The target is the DM10 domain of human nucleoside diphosphate kinase homolog 7.

Target sequence: HSERFVFIAEWYDPNASLLRRYELLFYPGDGSVEMHDVKNHRTFLKRTKYDNLHLEDLFIGNKVNVFSRQLVLIDYGDQYTARQLGSRK

Starting nanobody, numbered sequentially along the chain: EVQLVESGGGLVQPGGSLRLSCAASGFTLSDHFMSWVRQAPGKGLEWIGRIGIGGYTHYNPSLKSLVTISRDNSKNTLYLQMNSLRAEDTATYYCAKADPGSFYLYSLDGFDYWGQGTTVTVSS

The predicted pose of the binder on its target:
Amino acid sequence: HSERFVFIAEWYDPNASLLRRYELLFYPGDGSVEMHDVKNHRTFLKRTKYDNLHLEDLFIGNKVNVFSRQLVLIDYGDQYTARQLGSRK
Amino acid sequence: EVQLVESGGGLVQPGGSLRLSCAASGFTLSDHFMSWVRQAPGKGLEWIGRIGIGGYTHYNPSLKSLVTISRDNSKNTLYLQMNSLRAEDTATYYCAKADPGSFYLYSLDGFDYWGQGTTVTVSS
């Protein structure tokens, strides 16, 4: 029941030579993150606190690190996120 | 006022292709998540897919090989390309606009406006 923001995030997997896409969820109330595999509709990273991602990092085009993966934020994941964060330049 | 008007439906033979249009007015289509939904005769609503504000598309896994969603922002129009049509694709097809507060990623909830629908019949 806490506020969350959702982005579509893309990771180049060097071992598979593929782009992989995730929904990246960020919960500003406790600084936790969660990731879902878009293609398979399943949890990739269960919700966990992650101190190295902050609200100011969340904008389209930005590169963010989630543990060992550098992700590129390529789109908003839901309309709420787009409305709340879409005016950032 | 917000309006969504679907068009392009009709009779098509099995194996055929069809492109549906959804003309939007009263809002800028590219500012909102937009979805296509269908309802076969006597069945419930089935979500087909969506296009996000940045243009990223996401599809119902059971339909992803058959459909492509696109848009033309200069015409404020959403499209659904359907290929290799089968009798089970006979349905009324709707476009739907996401509610600005929507959190739902993969469901039929969270739409505030729907079109009237356009009917596709796939028959020999």

All structures and effects on binding here are computed predictions rather than measurements.

## Variant 1

The binder takes serine in place of His32, isoleucine in place of Gly54 and glutamate in place of Tyr104. Originally, His32 grazes target Gln79, Gly54's backbone hydrogen-bonds to target Asp75, and Tyr104 has no consistent partner. The variant is predicted to associate about as readily as the starting design, which remains the baseline. Its placement is too uncertain to interpret.

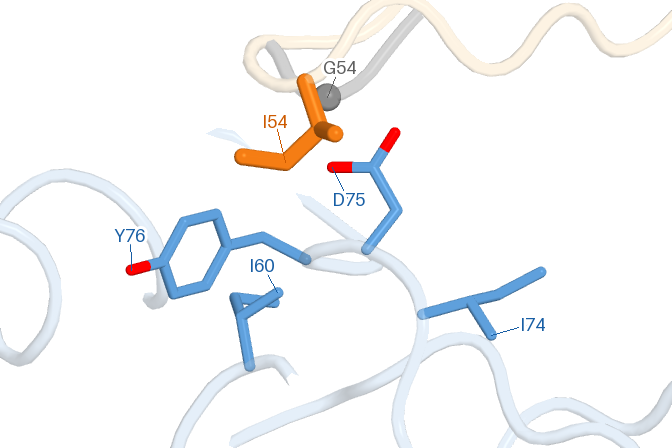
Isoleucine (orange) in place of binder Gly54 (gray), with target Ile60, Ile74, Asp75 and Tyr76 (blue). In every panel, a dashed line is a polar contact in that particular model; the discussion ignores those that don't recur across predictions.

## Variant 2

Valine goes in place of binder Ile53, glutamate in place of Pro100 and tyrosine in place of Phe103. The old residues respectively skim the target around Tyr76, rest on its Arg83, and contact its Arg4 and Tyr80. Judged against the baseline, the replacements improve predicted binding and are carried forward. Val53 settles against target Tyr76 and Ala82, while the others keep their partners. Closer packing and an acid beside target Arg83 may both help.

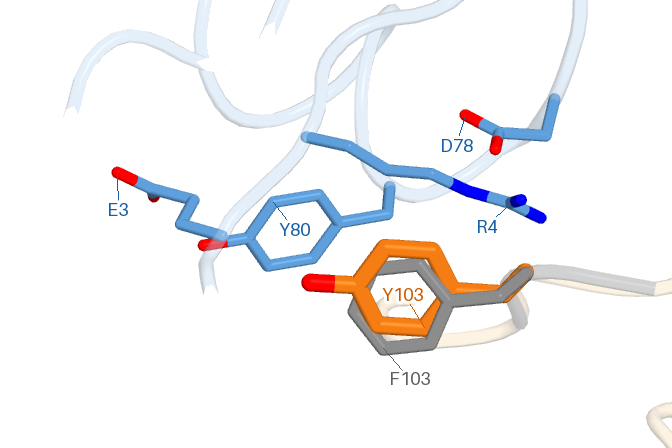
Tyrosine in place of binder Phe103, with target Arg4 and Tyr80.

## Variant 3

The binder receives alanine in place of His32, which lies against target Gln79, and glutamine in place of Leu105, which meets target Asp78. Introduced into the baseline, they produce a predicted loss in binding and are dropped. Ala32 scarcely reaches its partner, and Gln105 has none. The lost packing probably outweighs new contacts from binder Tyr104.

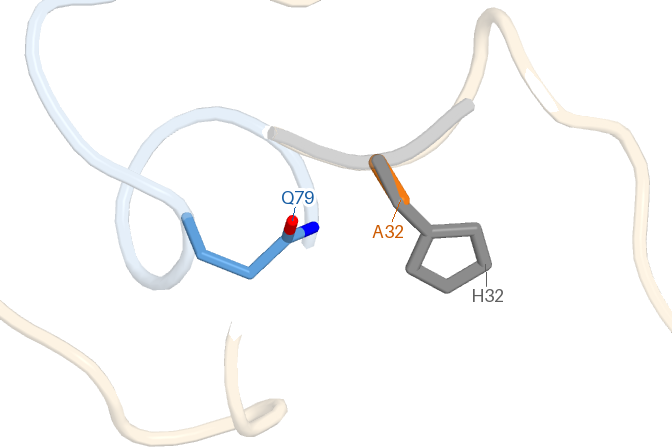
Alanine in place of binder His32, with target Gln79.

## Variant 4

Alanine stands in place of binder Val53, phenylalanine in place of His58 and valine in place of Tyr103. Their former target partners are Tyr76 and Ala82, Val38, and Arg4 and Tyr80, respectively. The variant is predicted to associate far less readily, so the baseline stays. No reliable arrangement emerges, though shrinking two packing residues could contribute.

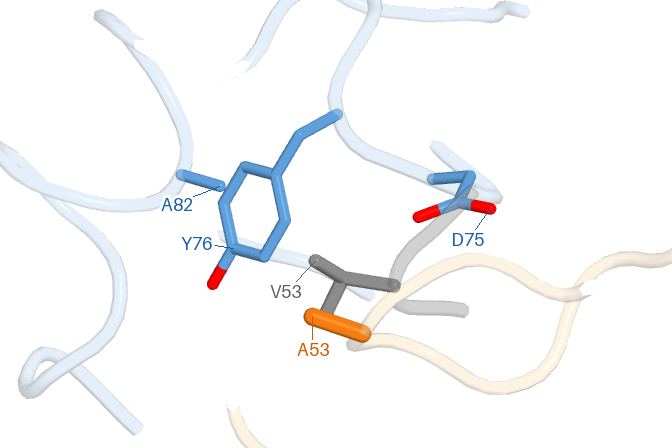
Alanine in place of binder Val53, with target Tyr76 and Ala82.

## Variant 5

This binder has serine in place of His32, glycine in place of Asp99 and proline in place of Glu100. Beforehand, His32 presses on target Gln79, Asp99 grazes it, and Glu100 meets target Arg83. Against the baseline, the set confers diminished predicted binding and is dropped. Ser32 hardly reaches its partner, while Pro100 keeps its contact but lacks the complementary charge. Either could matter.

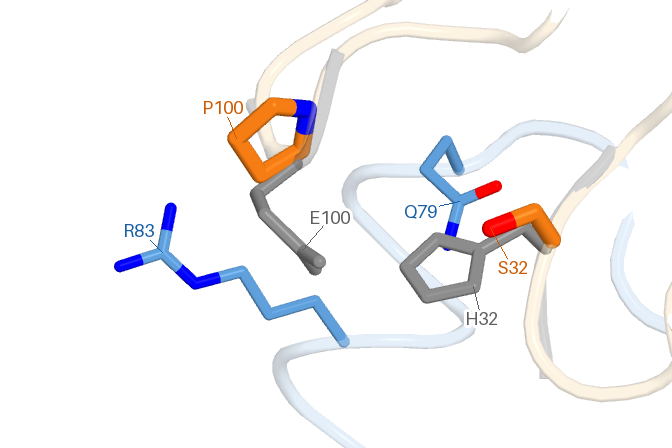
Proline in place of binder Glu100 and serine in place of His32, with target Gln79 and Arg83.

## Variant 6

The binder takes serine in place of His32, lysine in place of Phe33 and asparagines in place of Gly54 and Gly55. His32 and Phe33 together cover target Tyr76 through Gln79, and both glycine backbones hydrogen-bond to target Asp75. The replacements produce a large predicted loss and are discarded. The complex cannot be placed reliably, so contacts offer no explanation.

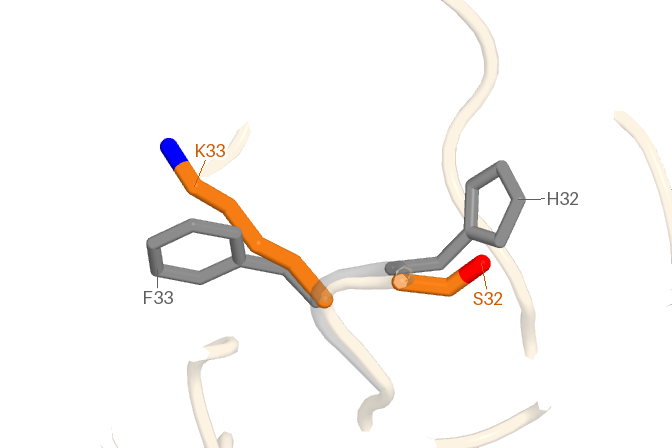
Lysine in place of binder Phe33 and serine in place of His32, with the old binder superimposed and no target residue close enough to draw.

## Variant 7

Prolines go in place of binder Ala98 and Glu100, and glycine in place of Asp99. Ala98 and, faintly, Asp99 touch target Gln79, while Glu100 meets target Arg83. The variant is expected to associate less readily than the baseline, which stays. Those contacts persist, but binder Val53, Gly55 and Tyr56 each lose one, suggesting that altered loop geometry disturbs the neighboring loop.

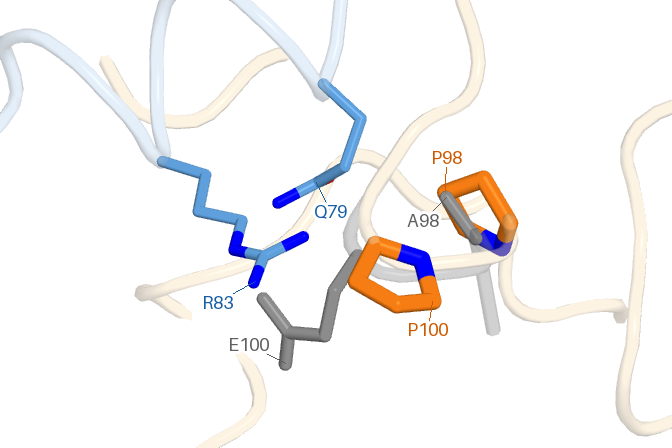
Prolines in place of binder Ala98 and Glu100, with target Gln79 and Arg83.

## Variant 8

The binder carries glycine in place of Asp99, proline in place of Glu100 and arginine in place of Tyr104. Glu100 adjoins target Arg83, while the other two brush target Gln79 and Arg4. Judged against the baseline, predicted binding diminishes, and the set is dropped. Arg104 forms a salt bridge with target Glu23 but approaches the positive target Arg4. Repulsion and binder Ser102's lost backbone hydrogen bonds may outweigh the bridge.

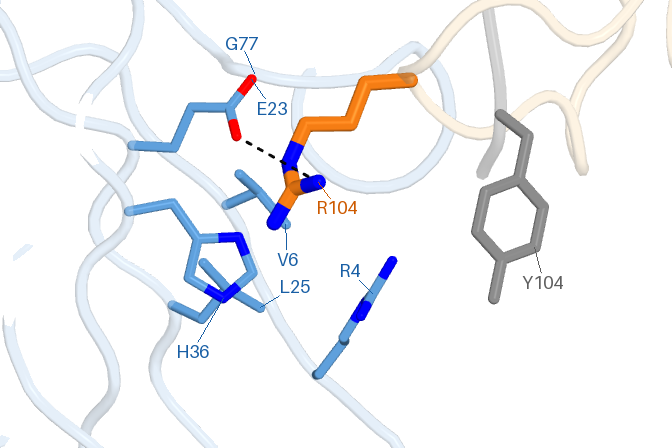
Arginine in place of binder Tyr104, with target Arg4, Val6, Glu23 and Leu25.

## Variant 9

Leucine goes in place of binder Phe33, which spans target Tyr76 through Gln79, and proline in place of Ala98, beside target Gln79. Introduced into the baseline, the pair produces a predicted gain and is kept. Leu33 covers only target Asp78 and Gln79, Pro98 retains its partner, and binder Val53 gains a backbone hydrogen bond to target Asp75. The smaller leucine may let the loops seat better, though neither replacement is isolated.

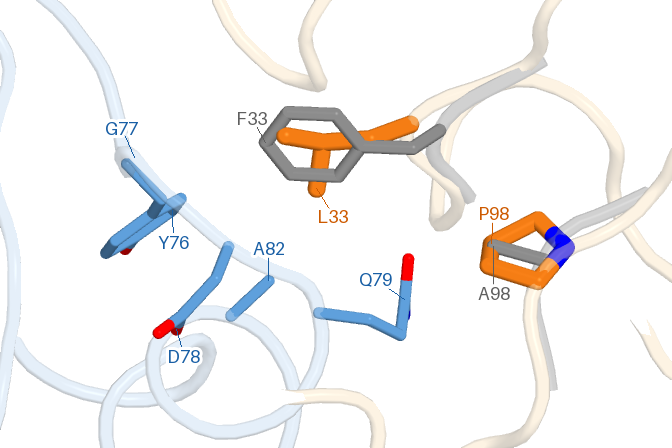
Leucine in place of binder Phe33 and proline in place of Ala98, with target Asp78 and Gln79.

## Variant 10

The binder takes tyrosine in place of Gly101, arginine in place of Tyr104, aspartate in place of Tyr106 and isoleucine in place of Leu108. Of the old residues, only Tyr106 makes firm contact, with target Glu23 and His41. The variant is predicted to associate more readily and becomes the baseline.

The binder shifts. Tyr101 lies against target Tyr80, Asp106 hydrogen-bonds to target His41, and Arg104 and Ile108 make little or no contact. Binder Arg50 and His58 gain hydrogen bonds to the target's Tyr76 backbone and Asp75, so the benefit may come from the overall reseating.

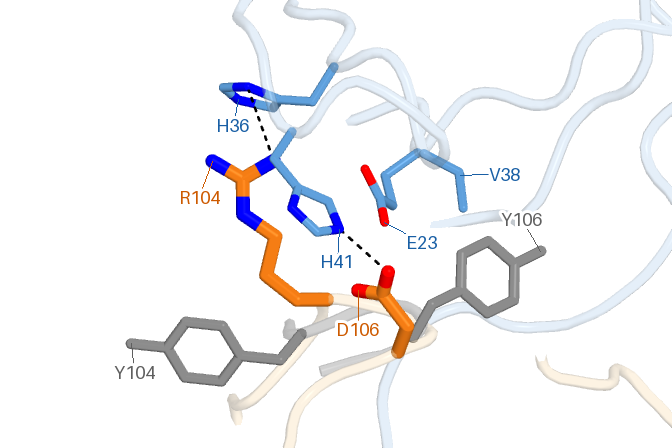
Aspartate in place of binder Tyr106 and arginine in place of Tyr104, old binder superimposed, with target Glu23, His36 and His41.

## Variant 11

Phenylalanine returns in place of binder Leu33, alanine in place of Pro98 and proline in place of Glu100. All three outgoing residues contact target Gln79, and Glu100 now also forms a salt bridge with target Arg83. Against the baseline, the set confers greatly diminished predicted binding and is dropped. The binder moves, losing that bridge and Arg50's hydrogen bonds, both plausible anchors.

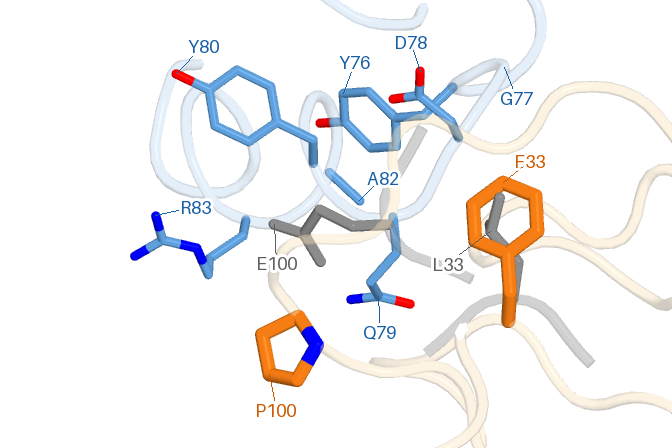
Phenylalanine in place of binder Leu33 and proline in place of Glu100, with target Gln79, Tyr80 and Arg83.

## Variant 12

The binder has valine in place of Leu105, which packs against target Ile8 and Val38, and tyrosine in place of Asp106, which hydrogen-bonds to target His41. Together they produce no net change in predicted binding, and the baseline stays. Val105 still reaches target Val38, and Tyr106 touches target His41 without the bond. New bonds to target Gln79 may offset those lost by binder Arg50.

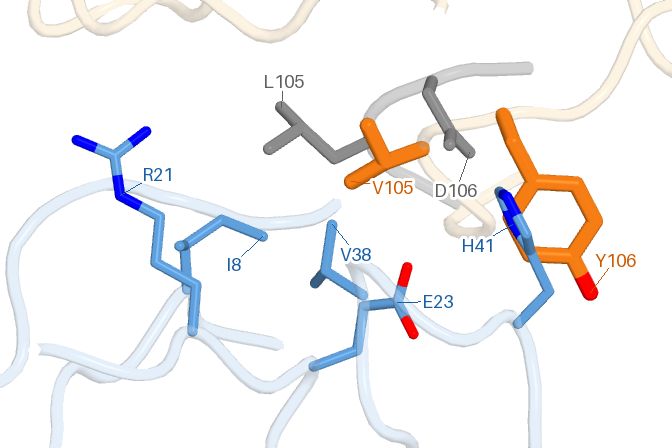
Valine in place of binder Leu105 and tyrosine in place of Asp106, with target Glu23, Val38 and His41.

## Variant 13

Asparagine goes in place of binder Arg50, which hydrogen-bonds to the target backbone at Tyr76 and Gly77, and tyrosine in place of Asp99, which skims target Gln79. The variant is predicted to associate far less readily and is discarded. The binder shifts, Asn50 has no steady partner, and Leu33 loses its contacts, although Tyr99's backbone bonds to target Arg83. Asparagine is probably too short to substitute.

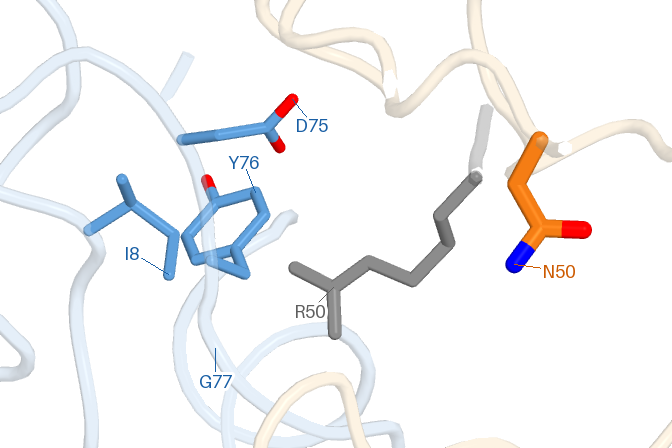
Asparagine in place of binder Arg50, with target Tyr76 and Gly77.

## Variant 14

The binder receives lysine in place of Arg50, histidine in place of Asp99 and lysine in place of Ser102. Arg50 holds the target backbone, while the others lightly touch target Gly77 through Gln79. Judged against the baseline, modelled binding diminishes, and the set is dropped. All three newcomers make only glancing contact. Position 50 apparently needs arginine's branched hydrogen-bonding group, beyond positive charge alone.

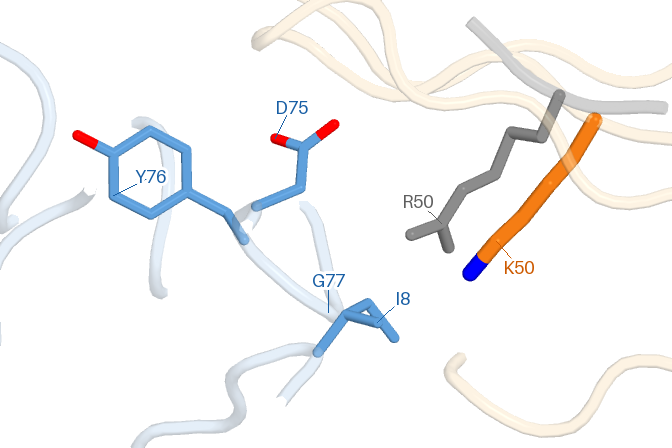
Lysine in place of binder Arg50, with target Ile8, Tyr76 and Gly77.

## Variant 15

Phenylalanine stands in place of binder Leu33, which contacts target Asp78 and Gln79, and proline in place of Glu100, which engages target Gln79, Tyr80 and Arg83. Introduced into the baseline, they produce a large predicted loss and are discarded. Phe33 touches more of the target, but the salt bridge and binder Pro98's backbone hydrogen bond vanish. Those polar contacts may matter more than broader packing.

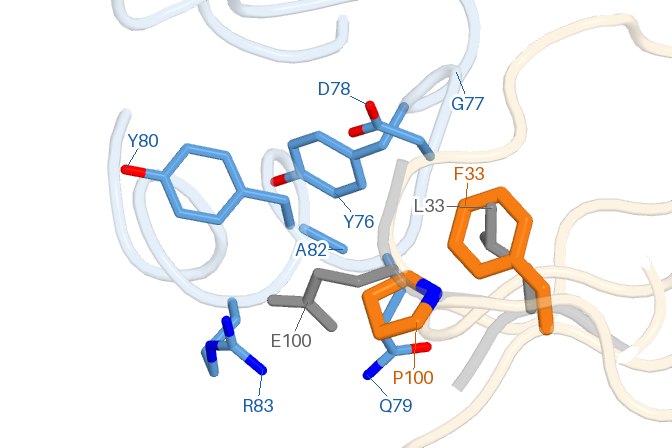
Phenylalanine in place of binder Leu33 and proline in place of Glu100, with target Tyr76, Gln79 and Arg83.

## Variant 16

The binder takes serine in place of Glu100, lysine in place of Tyr103 and tyrosine in place of Arg104. Glu100 pairs with target Arg83, Tyr103 nestles among target Val6, Glu23, Leu25 and His36, and Arg104 only skirts that patch. The variant is expected to associate far less readily, so the baseline stays. In the shifted complex, Lys103 sits by target Arg4 and Tyr80, and the other two scarcely engage. Losing both the bridge and the aromatic packing is a likely cause.

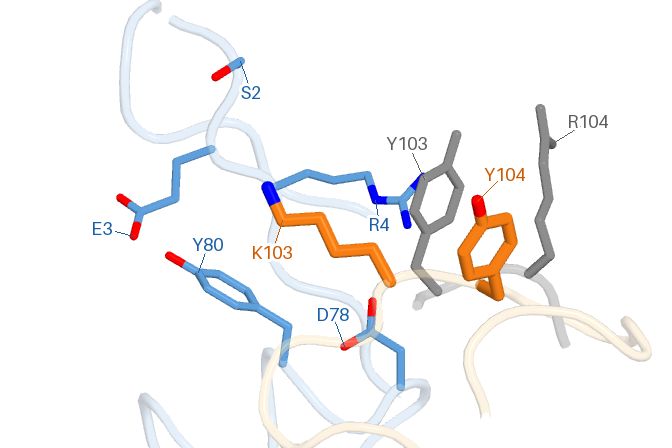
Lysine in place of binder Tyr103 and tyrosine in place of Arg104, old binder superimposed, with target Arg4, Asp78 and Tyr80.

## Variant 17

Leucines go in place of binder Tyr56, which rests on target Ile60 and Asp75, and Tyr103, which fills its patch and hydrogen-bonds to target His36. Against the baseline, they confer greatly diminished predicted binding and are dropped. Leu56 meets target Ile74 and Asp75, and Leu103 only target Arg4 and Val6. Hydrophobicity alone seemingly cannot replace tyrosine's ring and hydroxyl.

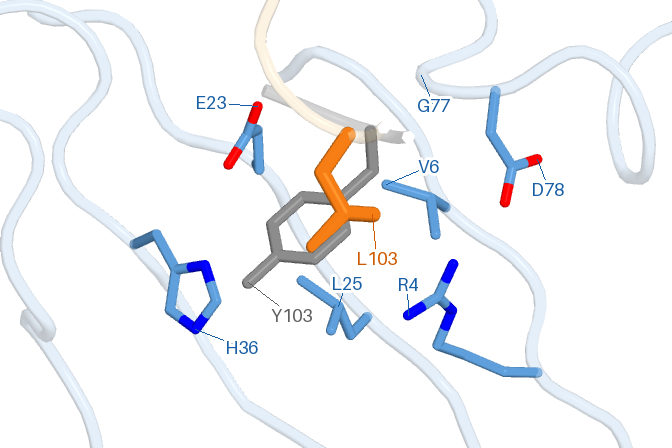
Leucine in place of binder Tyr103, with target Arg4, Val6, Leu25 and His36.

## What the predictions favor

Variant 10, which also carries the replacements from variants 2 and 9, is the best design and is predicted to bind far better than the start.

Final sequence: EVQLVESGGGLVQPGGSLRLSCAASGFTLSDHLMSWVRQAPGKGLEWIGRIGVGGYTHYNPSLKSLVTISRDNSKNTLYLQMNSLRAEDTATYYCAKPDEYSYRLDSIDGFDYWGQGTTVTVSS

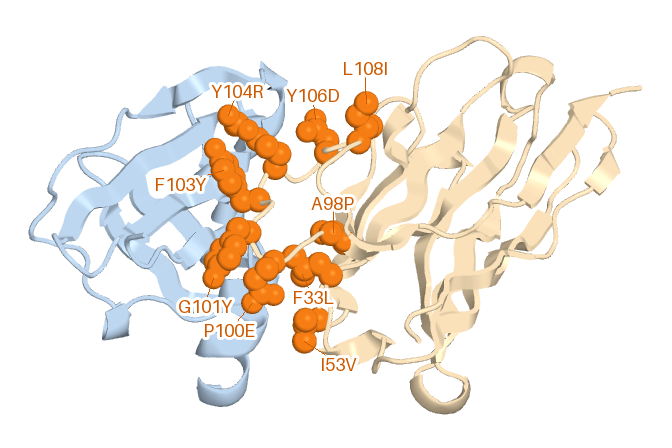
The final complex, with the target pale blue, the binder pale orange and side chains that differ from the start as orange spheres.

Because replacements always come in groups, individual preferences are inferred. Around the target's Gln79 to Arg83 helix, the predictions favor compact binder residues such as Leu33 and Pro98, an acid at 100 to pair with target Arg83, and an aromatic at 101 against target Tyr80.

On the target's strands, they favor binder tyrosines at 56 and 103, an aliphatic residue at 105, and hydrogen bonding from His58. Binder Arg50 supplies the reach to bond with the target backbone at Tyr76 and Gly77. Position 106 appears to tolerate aspartate or tyrosine beside target His41.

The predictions disfavor combinations that put proline or serine at binder position 100, replace Arg50 even with lysine, or remove the aromatic ring at 103.